Fitting a nanobody to dihydrodipicolinate reductase

A surface that mixes greasy and charged groups sets a binder two tasks: it must cover the nonpolar side chains closely, and it must avoid burying polar groups without a partner. The site considered here, on dihydrodipicolinate reductase from Alphaproteobacteria, is such a surface. Its strands and loops present tryptophan, leucine and methionine alongside aspartate, arginine and exposed backbone. All structures and binding effects described here are inferred by computation, not observed.

Target sequence: MLRSLAICGVLMLAALPARAEFATVQDRATFLDLVAGRTLSRPMVTLKVTPDGAISGQGALWQVTGAWTWREGYFCRDLNWGGDALGYDCQVVLARGDTIRFVAERGRGDQAEFKLR

Starting nanobody sequence: QVQLQESGGGLVQAGGSLRLSCAASGTTKTKNANGWYRQAPGKERELVAGINNTLKRRYADSVKGRFTISRDNAKNTVYLQMNSLKPEDTAVYYCAVHAWEEGYLMIVQIYWGQGTQVTVSS

Folding the sequences together gives this model.
Amino acid sequence: MLRSLAICGVLMLAALPARAEFATVQDRATFLDLVAGRTLSRPMVTLKVTPDGAISGQGALWQVTGAWTWREGYFCRDLNWGGDALGYDCQVVLARGDTIRFVAERGRGDQAEFKLR
Amino acid sequence: QVQLQESGGGLVQAGGSLRLSCAASGTTKTKNANGWYRQAPGKERELVAGINNTLKRRYADSVKGRFTISRDNAKNTVYLQMNSLKPEDTAVYYCAVHAWEEGYLMIVQIYWGQGTQVTVSS
Repeated sequence: MLRSLAICGVLMLAALPARAEFATVQDRATFLDLVAGRTLSRPMVTLKVTPDGAISGQGALWQVTGAWTWREGYFCRDLNWGGDALGYDCQVVLARGDTIRFVAERGRGDQAEFKLR
Repeated sequence: QVQLQESGGGLVQAGGSLRLSCAASGTTKTKNANGWYRQAPGKERELVAGINNTLKRRYADSVKGRFTISRDNAKNTVYLQMNSLKPEDTAVYYCAVHAWEEGYLMIVQIYWGQGTQVTVSS
């Protein structure tokens, strides 16, 4: 906070958090500011995304490996899970605080959220 | 939706063997791997063994060399051969499917069986 609660903010109380809505990540540099050097985590999955275009991590018992590029405002990636190819997809990226959201199929598909740590 | 049914548990003397089976029914449009887990009273559920679609296998250190996971795709069944059983292997054994959703980012779902009791007396 907290600035002047001058109220001009909003009323209340506190303790909170406000508002943060998810904001679309529009470029590669902003994406890397969020993810480089951090671990993306959700139940049974941890990932690292590195500036050289690599993805590494673990899903349940099995290693995740892969590659990514930033193309036309999308995070595009190809992944392997324990030797099993998961396919190529381009995704919209959004962020809110320490939460990053990916929306598959260029924003038309399902979504997943990770914590950044 | 996947439904899993374990069988083959029971009471056995230390040094003995059991073979657990896990039959899967239902379908998923996802890539899958299989696991066996166990939970002893008062403890958290722990990995015992896993096998994936490319036949890579993983084992907990405590069971390496004694347990073998395998699968029969024609029967849609996963097996755990447990040899040289010890009293500390006593637990409820659960089979599991680890599934990745097609088209989803890195979402792992896990489906559990109901469990089968294994008791190793000394």

Residues are numbered sequentially along each chain, not by an antibody scheme. The nanobody meets the target mainly through its three binding loops, CDR1, CDR2 and CDR3. Each mutant carries one substitution in the nanobody and is compared with the parent, meaning the best design up to that point.

1. Ile51Trp enlarges a CDR2 residue that only grazes the target's Trp62. The predicted effect is strongly negative. The mutant cannot be placed reliably on the target, so its contacts are unknown. Ile51 may mainly support the loop, in a space too small for an indole ring.

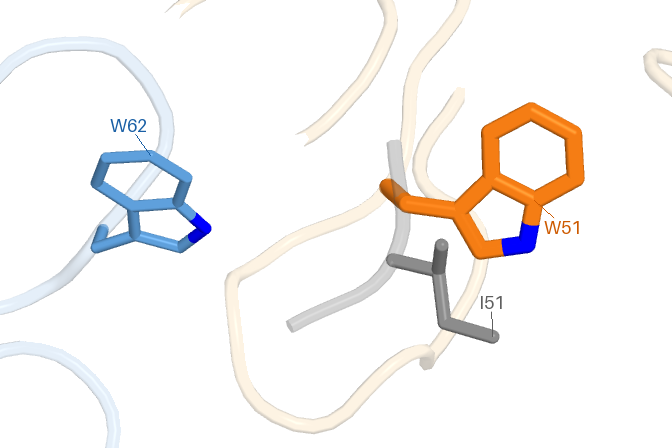
Ile51Trp near the target's Trp62, with the old side chain in gray, the new one in orange and target residues in blue. The close-ups each come from a single predicted structure, whose polar contacts are dashed; some don't hold up in repeat predictions, and the text doesn't count them.

2. Asn53Tyr replaces a CDR2 amide that hydrogen bonds to the target's Asp84. This mutant is a poorer predicted binder, and no dependable arrangement of the complex emerges. Tyrosine can also donate a hydrogen bond, but its rigid ring may be awkward to accommodate here.

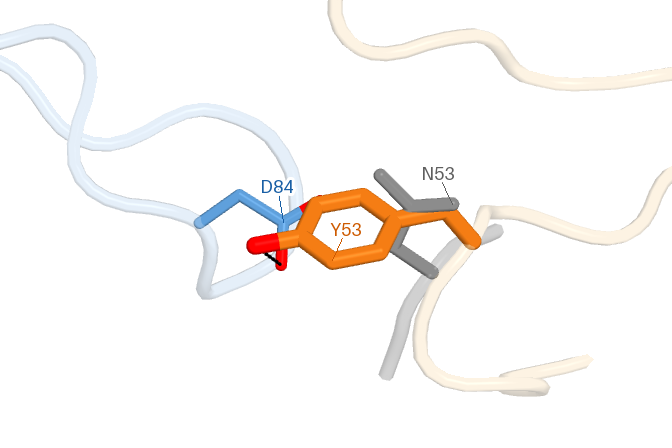
Asn53Tyr beside the target's Asp84.

3. Leu105Thr changes a CDR3 residue that makes only glancing contact with the target's Arg77, Gln91, Phe102 and Ala112. The substitution is predicted to be highly advantageous, and the mutant becomes the parent. Thr105 rests against the target's Asp110, while the binder's Met106 loses touch with the target's Leu47. A small polar side chain probably suits these partly polar surroundings better than a leucine with little to grip.

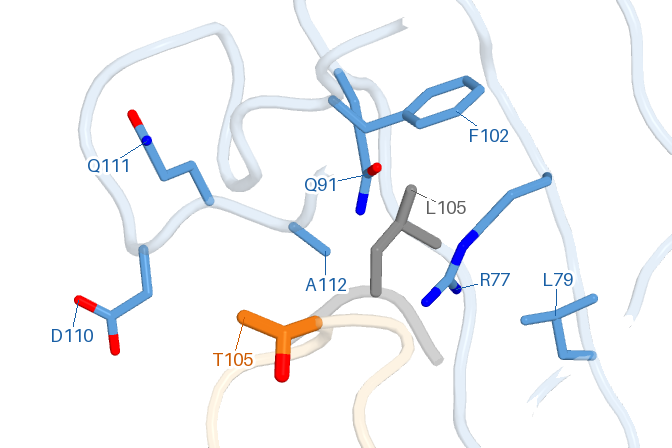
Leu105Thr among target residues including Arg77, Gln91, Phe102, Asp110 and Ala112.

4. Met106Leu alters the next CDR3 residue, which nestles against the target's Leu79, Phe102 and Phe114. The result is a much poorer predicted binder. Leucine keeps Leu79 and Phe114 and trades Phe102 for the target's Leu47, while the binder's Trp100 parts from the target's Val64. These modest changes hardly explain so large a penalty, though a branched side chain may fit the hydrophobic patch less well than flexible methionine.

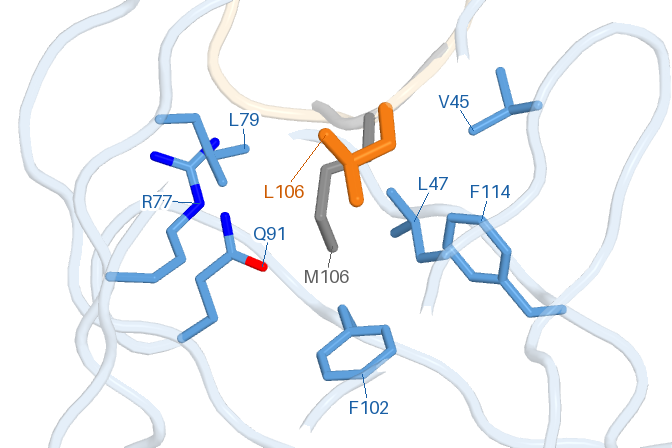
Met106Leu with target residues including Leu47, Leu79, Phe102 and Phe114.

5. Tyr104Arg removes a CDR3 ring that lies against the target's Gly87, Asp89 and Glu105, at a position whose backbone hydrogen bonds to the target's Arg77 and Gln91. The change is predicted to be tolerated, with no clear gain, so the parent stays. Arg104 retains only the backbone bond to Arg77. General attraction to the nearby acids may offset the lost contacts, although no salt bridge appears.

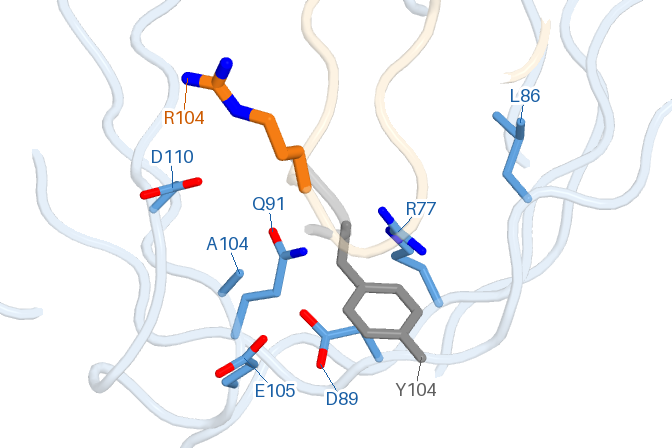
Tyr104Arg near target residues including Arg77, Asp89, Gln91 and Glu105.

6. His98Tyr enlarges a CDR3 residue that touches the target's Ala60, Leu61 and Trp81. Here the predicted effect is negative. Tyrosine keeps those partners and also reaches the target's Met44 and Trp62, but the binder's Arg58 loses contact with Trp62 and its Val108 with the target's Gly59. The larger ring seems to gain its contacts at its neighbors' expense.

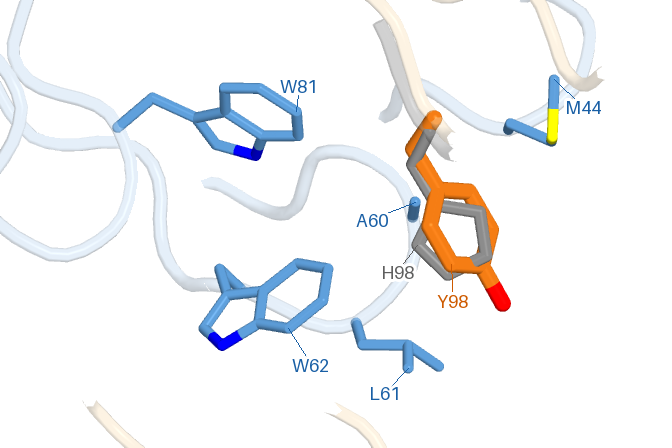
His98Tyr with the target's Met44, Ala60, Leu61, Trp62 and Trp81.

7. Gly50Glu adds an acidic side chain in CDR2, where glycine just brushes the target's Leu61 and Trp62. This is predicted to be severely damaging, and the mutant finds no convincing binding position. Glutamate would plausibly crowd these nonpolar residues and bury a charge with no partner.

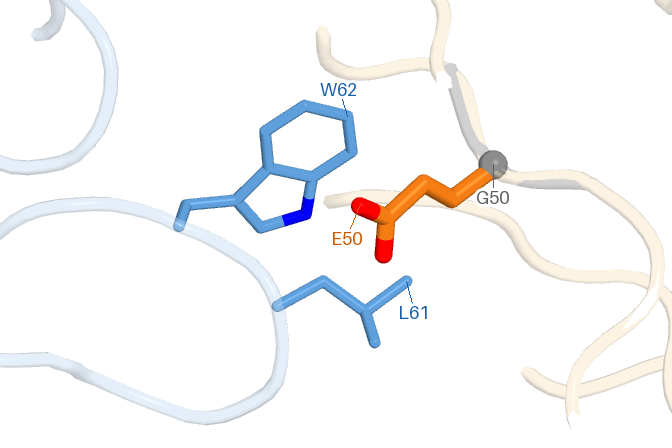
Gly50Glu, overlaid on the parent's pose, beside the target's Leu61 and Trp62.

8. Ile110Asp puts a carboxylate in place of a CDR3 side chain that leans on the target's Met44. The mutant is a poorer predicted binder. Aspartate scarcely reaches Met44, and although the binder's His98 picks up that contact, it lets go of the target's Trp81. A short, charged group is probably poor cover for methionine.

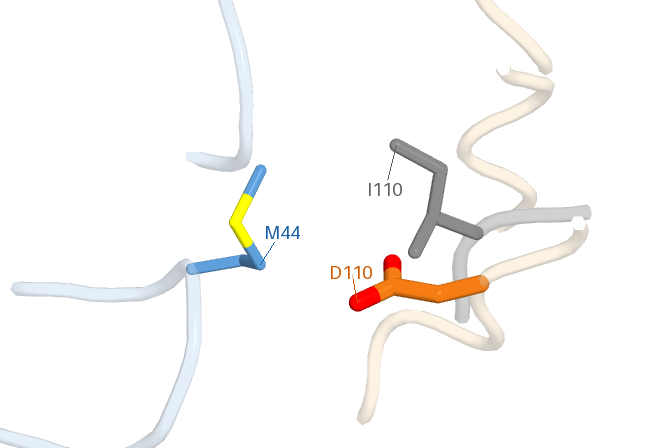
Ile110Asp next to the target's Met44.

9. Ala33Arg lengthens a small CDR1 residue that sits against the target's Trp62. The predicted effect is negative, and large. Arginine keeps Trp62, contacts the target's Trp81, hydrogen bonds to its backbone and forms a salt bridge with the target's Asp84. Meanwhile the binder's Thr54 loses its hold on the target's Gly82 and Gly83, and its His98 leaves Trp81. The new interactions look attractive, but making room for them appears to disrupt the surrounding fit.

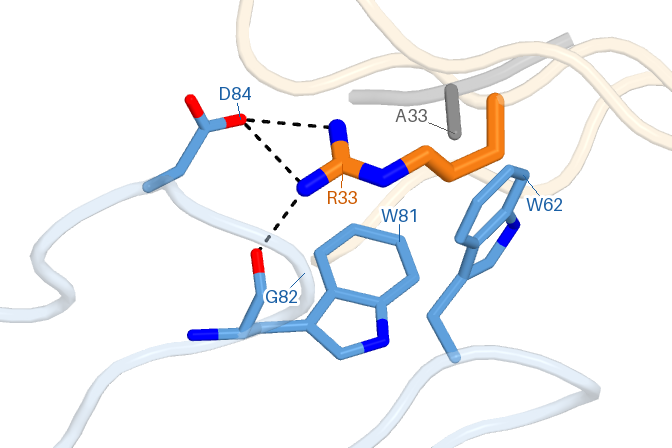
Ala33Arg with the target's Trp62, Trp81, Gly82 and Asp84.

10. Trp100Lys replaces a CDR3 ring that contacts the target's Val64, Trp81 and Leu86. The substitution is predicted to be damaging. Of these partners lysine keeps only Leu86, and it hydrogen bonds to the backbone of the target's Ala85. The nanobody shifts, breaking the bond from its Asn52 to the target's Gly82 and bringing its Glu101 near the like-charged target Asp110. A charge is probably unwelcome in this nonpolar spot.

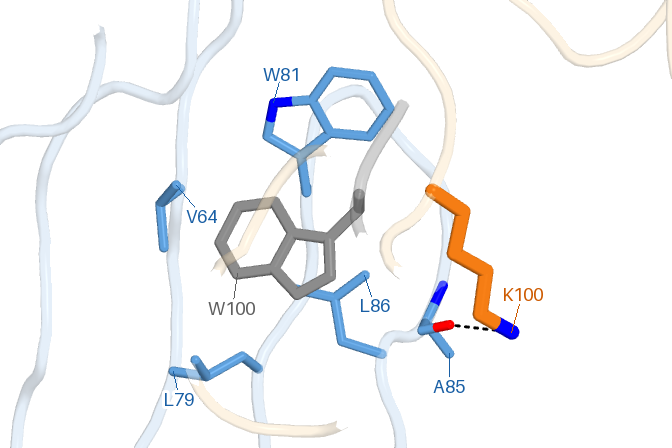
Trp100Lys among the target's Val64, Leu79, Trp81, Ala85 and Leu86.

11. Asn52Leu exchanges a CDR2 amide for a hydrocarbon of similar size; the asparagine touches the target's Trp62 and hydrogen bonds to the backbone of its Gly82. This mutant is a far poorer predicted binder, with no trustworthy model of its complex. Leucine's side chain cannot make the hydrogen bond, which suggests that this bond helps anchor the loop.

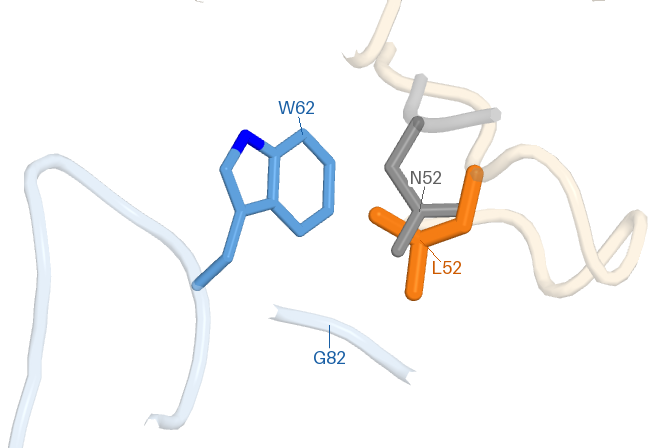
Asn52Leu by the target's Trp62 and Gly82.

12. Val108Tyr introduces a ring in CDR3, where valine fits against the target's Met44, Val45 and Gly59. A strongly negative effect is predicted. Tyrosine holds Val45 and reaches the target's Trp81 but gives up Met44 and Gly59, and the binder's Lys31 loses its own contact with Trp81. The ring is probably too large for the space that valine fills.

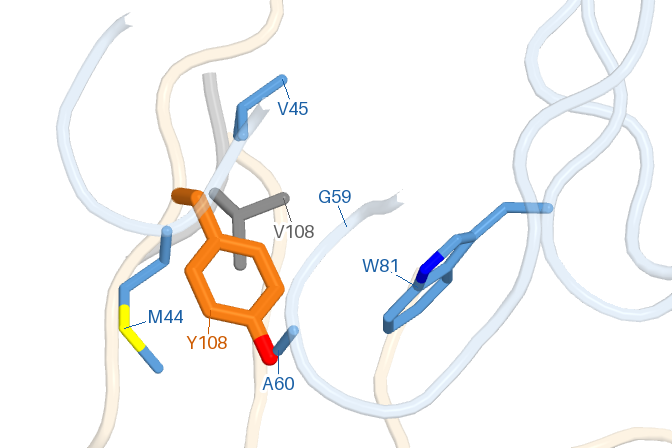
Val108Tyr with the target's Met44, Val45, Gly59, Ala60 and Trp81.

13. Asn53Gln adds one methylene to the CDR2 amide that lies against the target's Asp84. The predicted effect is neutral, and the parent is kept. Glutamine makes only faint contact with Asp84, while the binder's Lys56 gains the target's Gly82. The position seems able to accept a flexible amide even when its contact with the acid loosens.

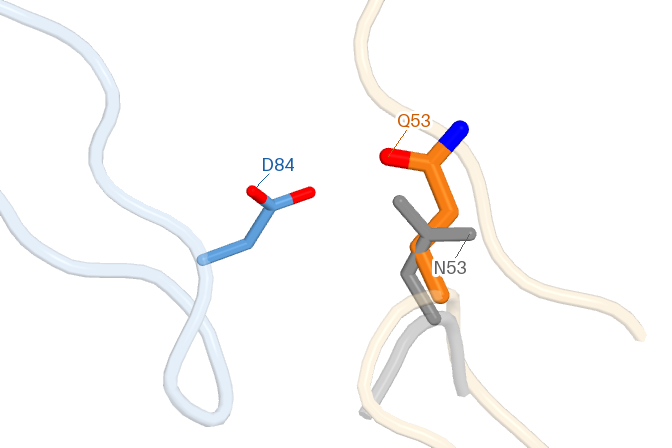
Asn53Gln near the target's Asp84.

14. Trp100Met puts a flexible, uncharged chain in place of the CDR3 ring that touches the target's Val64, Trp81 and Leu86. The mutant is a better predicted binder and takes over as parent. Methionine retains Trp81 and Leu86. Nearby, the binder's Tyr104 gains the target's Ala104, its Thr105 gains Gln111, and its Met106 trades Phe102 and Phe114 for the target's Leu47. Together with the lysine result, this suggests that position 100 needs nonpolar character more than bulk, and that a slimmer side chain lets CDR3 settle.

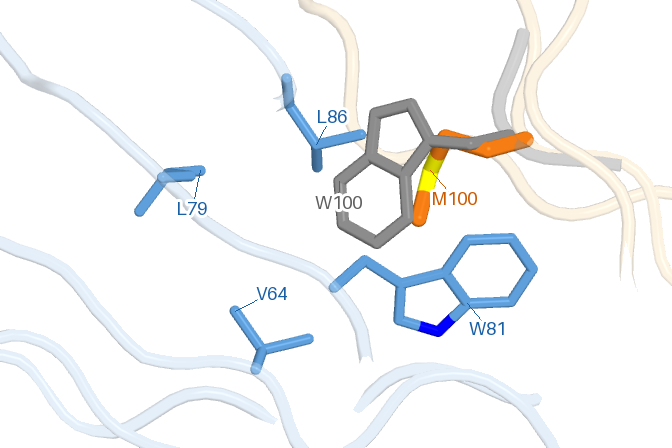
Trp100Met among the target's Val64, Leu79, Trp81 and Leu86.

15. Val108Leu slightly extends the CDR3 residue that now rests on the target's Met44 and Val45. This is predicted to be damaging. Leucine keeps both and adds the target's Gly59, Ala60 and Trp81. However, the binder's Met106 and Ile107 lose the target's Leu47 and Arg42, respectively, and its Glu102 approaches the target's Asp110, another acid. As with tyrosine, the extra volume seems to displace neighboring residues.

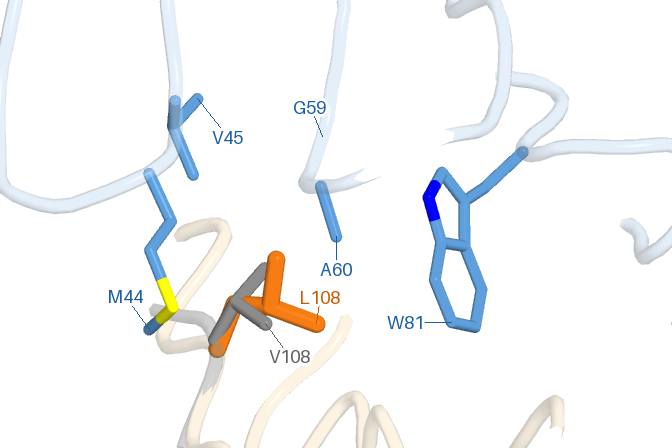
Val108Leu with the target's Met44, Val45, Gly59, Ala60 and Trp81.

16. Asn53Tyr is now made in the parent carrying Thr105 and Met100, where the CDR2 asparagine hydrogen bonds to the target's Asp84. The mutant is a much poorer predicted binder. Tyrosine both bonds to Asp84 and lies against it, yet the binder's Lys31 loses the target's Trp81 and Leu86, and its Thr54 loses the bond to the target's Gly82. Since glutamine is tolerated, the likely trouble is the ring's bulk disturbing adjacent contacts.

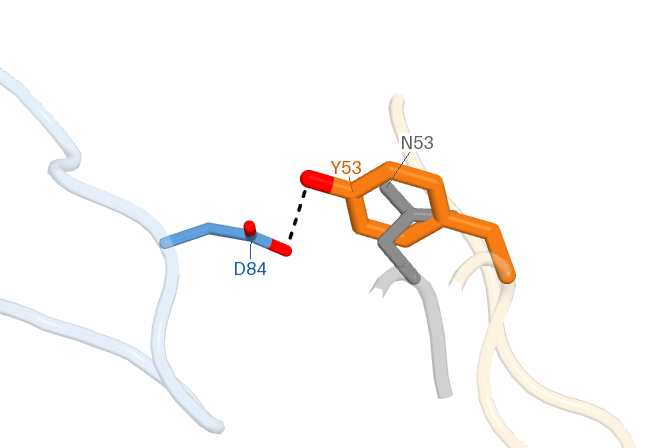
Asn53Tyr in the later parent, beside the target's Asp84.

17. Arg58Lys changes the positively charged group of a CDR2 residue that hydrogen bonds to the backbone of the target's Leu61 and rests against its Trp62. The predicted effect is positive, and the substitution is carried forward. Lysine preserves both interactions, and the binder's Lys56 now also touches Trp62. The smaller head group may leave room for that neighbor, though the contacts otherwise offer little explanation.

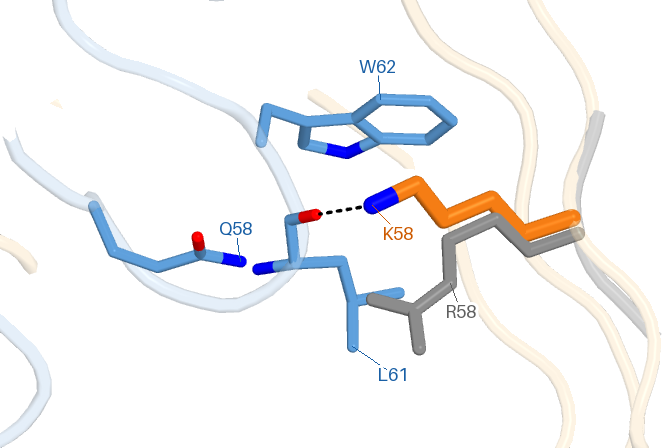
Arg58Lys with the target's Gln58, Leu61 and Trp62.

The best design overall combines Leu105Thr, Trp100Met and Arg58Lys. It is a far better predicted binder than the starting nanobody, and its interface is modelled with confidence.

Final nanobody sequence: QVQLQESGGGLVQAGGSLRLSCAASGTTKTKNANGWYRQAPGKERELVAGINNTLKRKYADSVKGRFTISRDNAKNTVYLQMNSLKPEDTAVYYCAVHAMEEGYTMIVQIYWGQGTQVTVSS

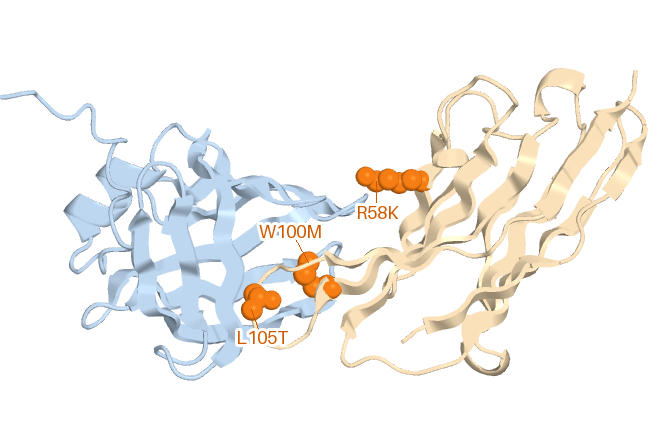
The whole final complex, with the target in pale blue, the binder in pale orange and the side chains that differ from the start as orange spheres.

Against this target, the predictions favor closely fitting, nonpolar side chains along much of CDR3. Methionine at binder position 100 covers the target's Trp81 and Leu86, and methionine at 106 meets its Leu47, Val64, Leu79 and Leu86. Compact valine at 108 and isoleucine at 110 cover the target's Met44, while histidine at 98 suits its Ala60 and Leu61. Toward the more polar region, small threonine is preferred at binder position 105, beside the target's Asp110 and Gln111, and position 104, which hydrogen bonds through its backbone, accepts tyrosine or arginine.

In the other loops, the favored design uses polar side chains to hold the target's loop backbone and Asp84. The binder's Asn52 and Thr54 bond to Gly82, its Lys58 bonds to Leu61, and its Lys31 and Asn53 engage Asp84, with glutamine acceptable at 53. Near the target's Trp62, the predictions favor keeping the binder's Ala33 and Gly50 small.

They disfavor extra bulk at binder positions 33, 51, 53, 98 and 108, charges facing nonpolar surface at 50, 100 and 110, and leucine at 52 or 106. Added contacts do not by themselves improve predicted binding here: the favored side chain is usually one that fits while leaving its neighbors' interactions largely intact.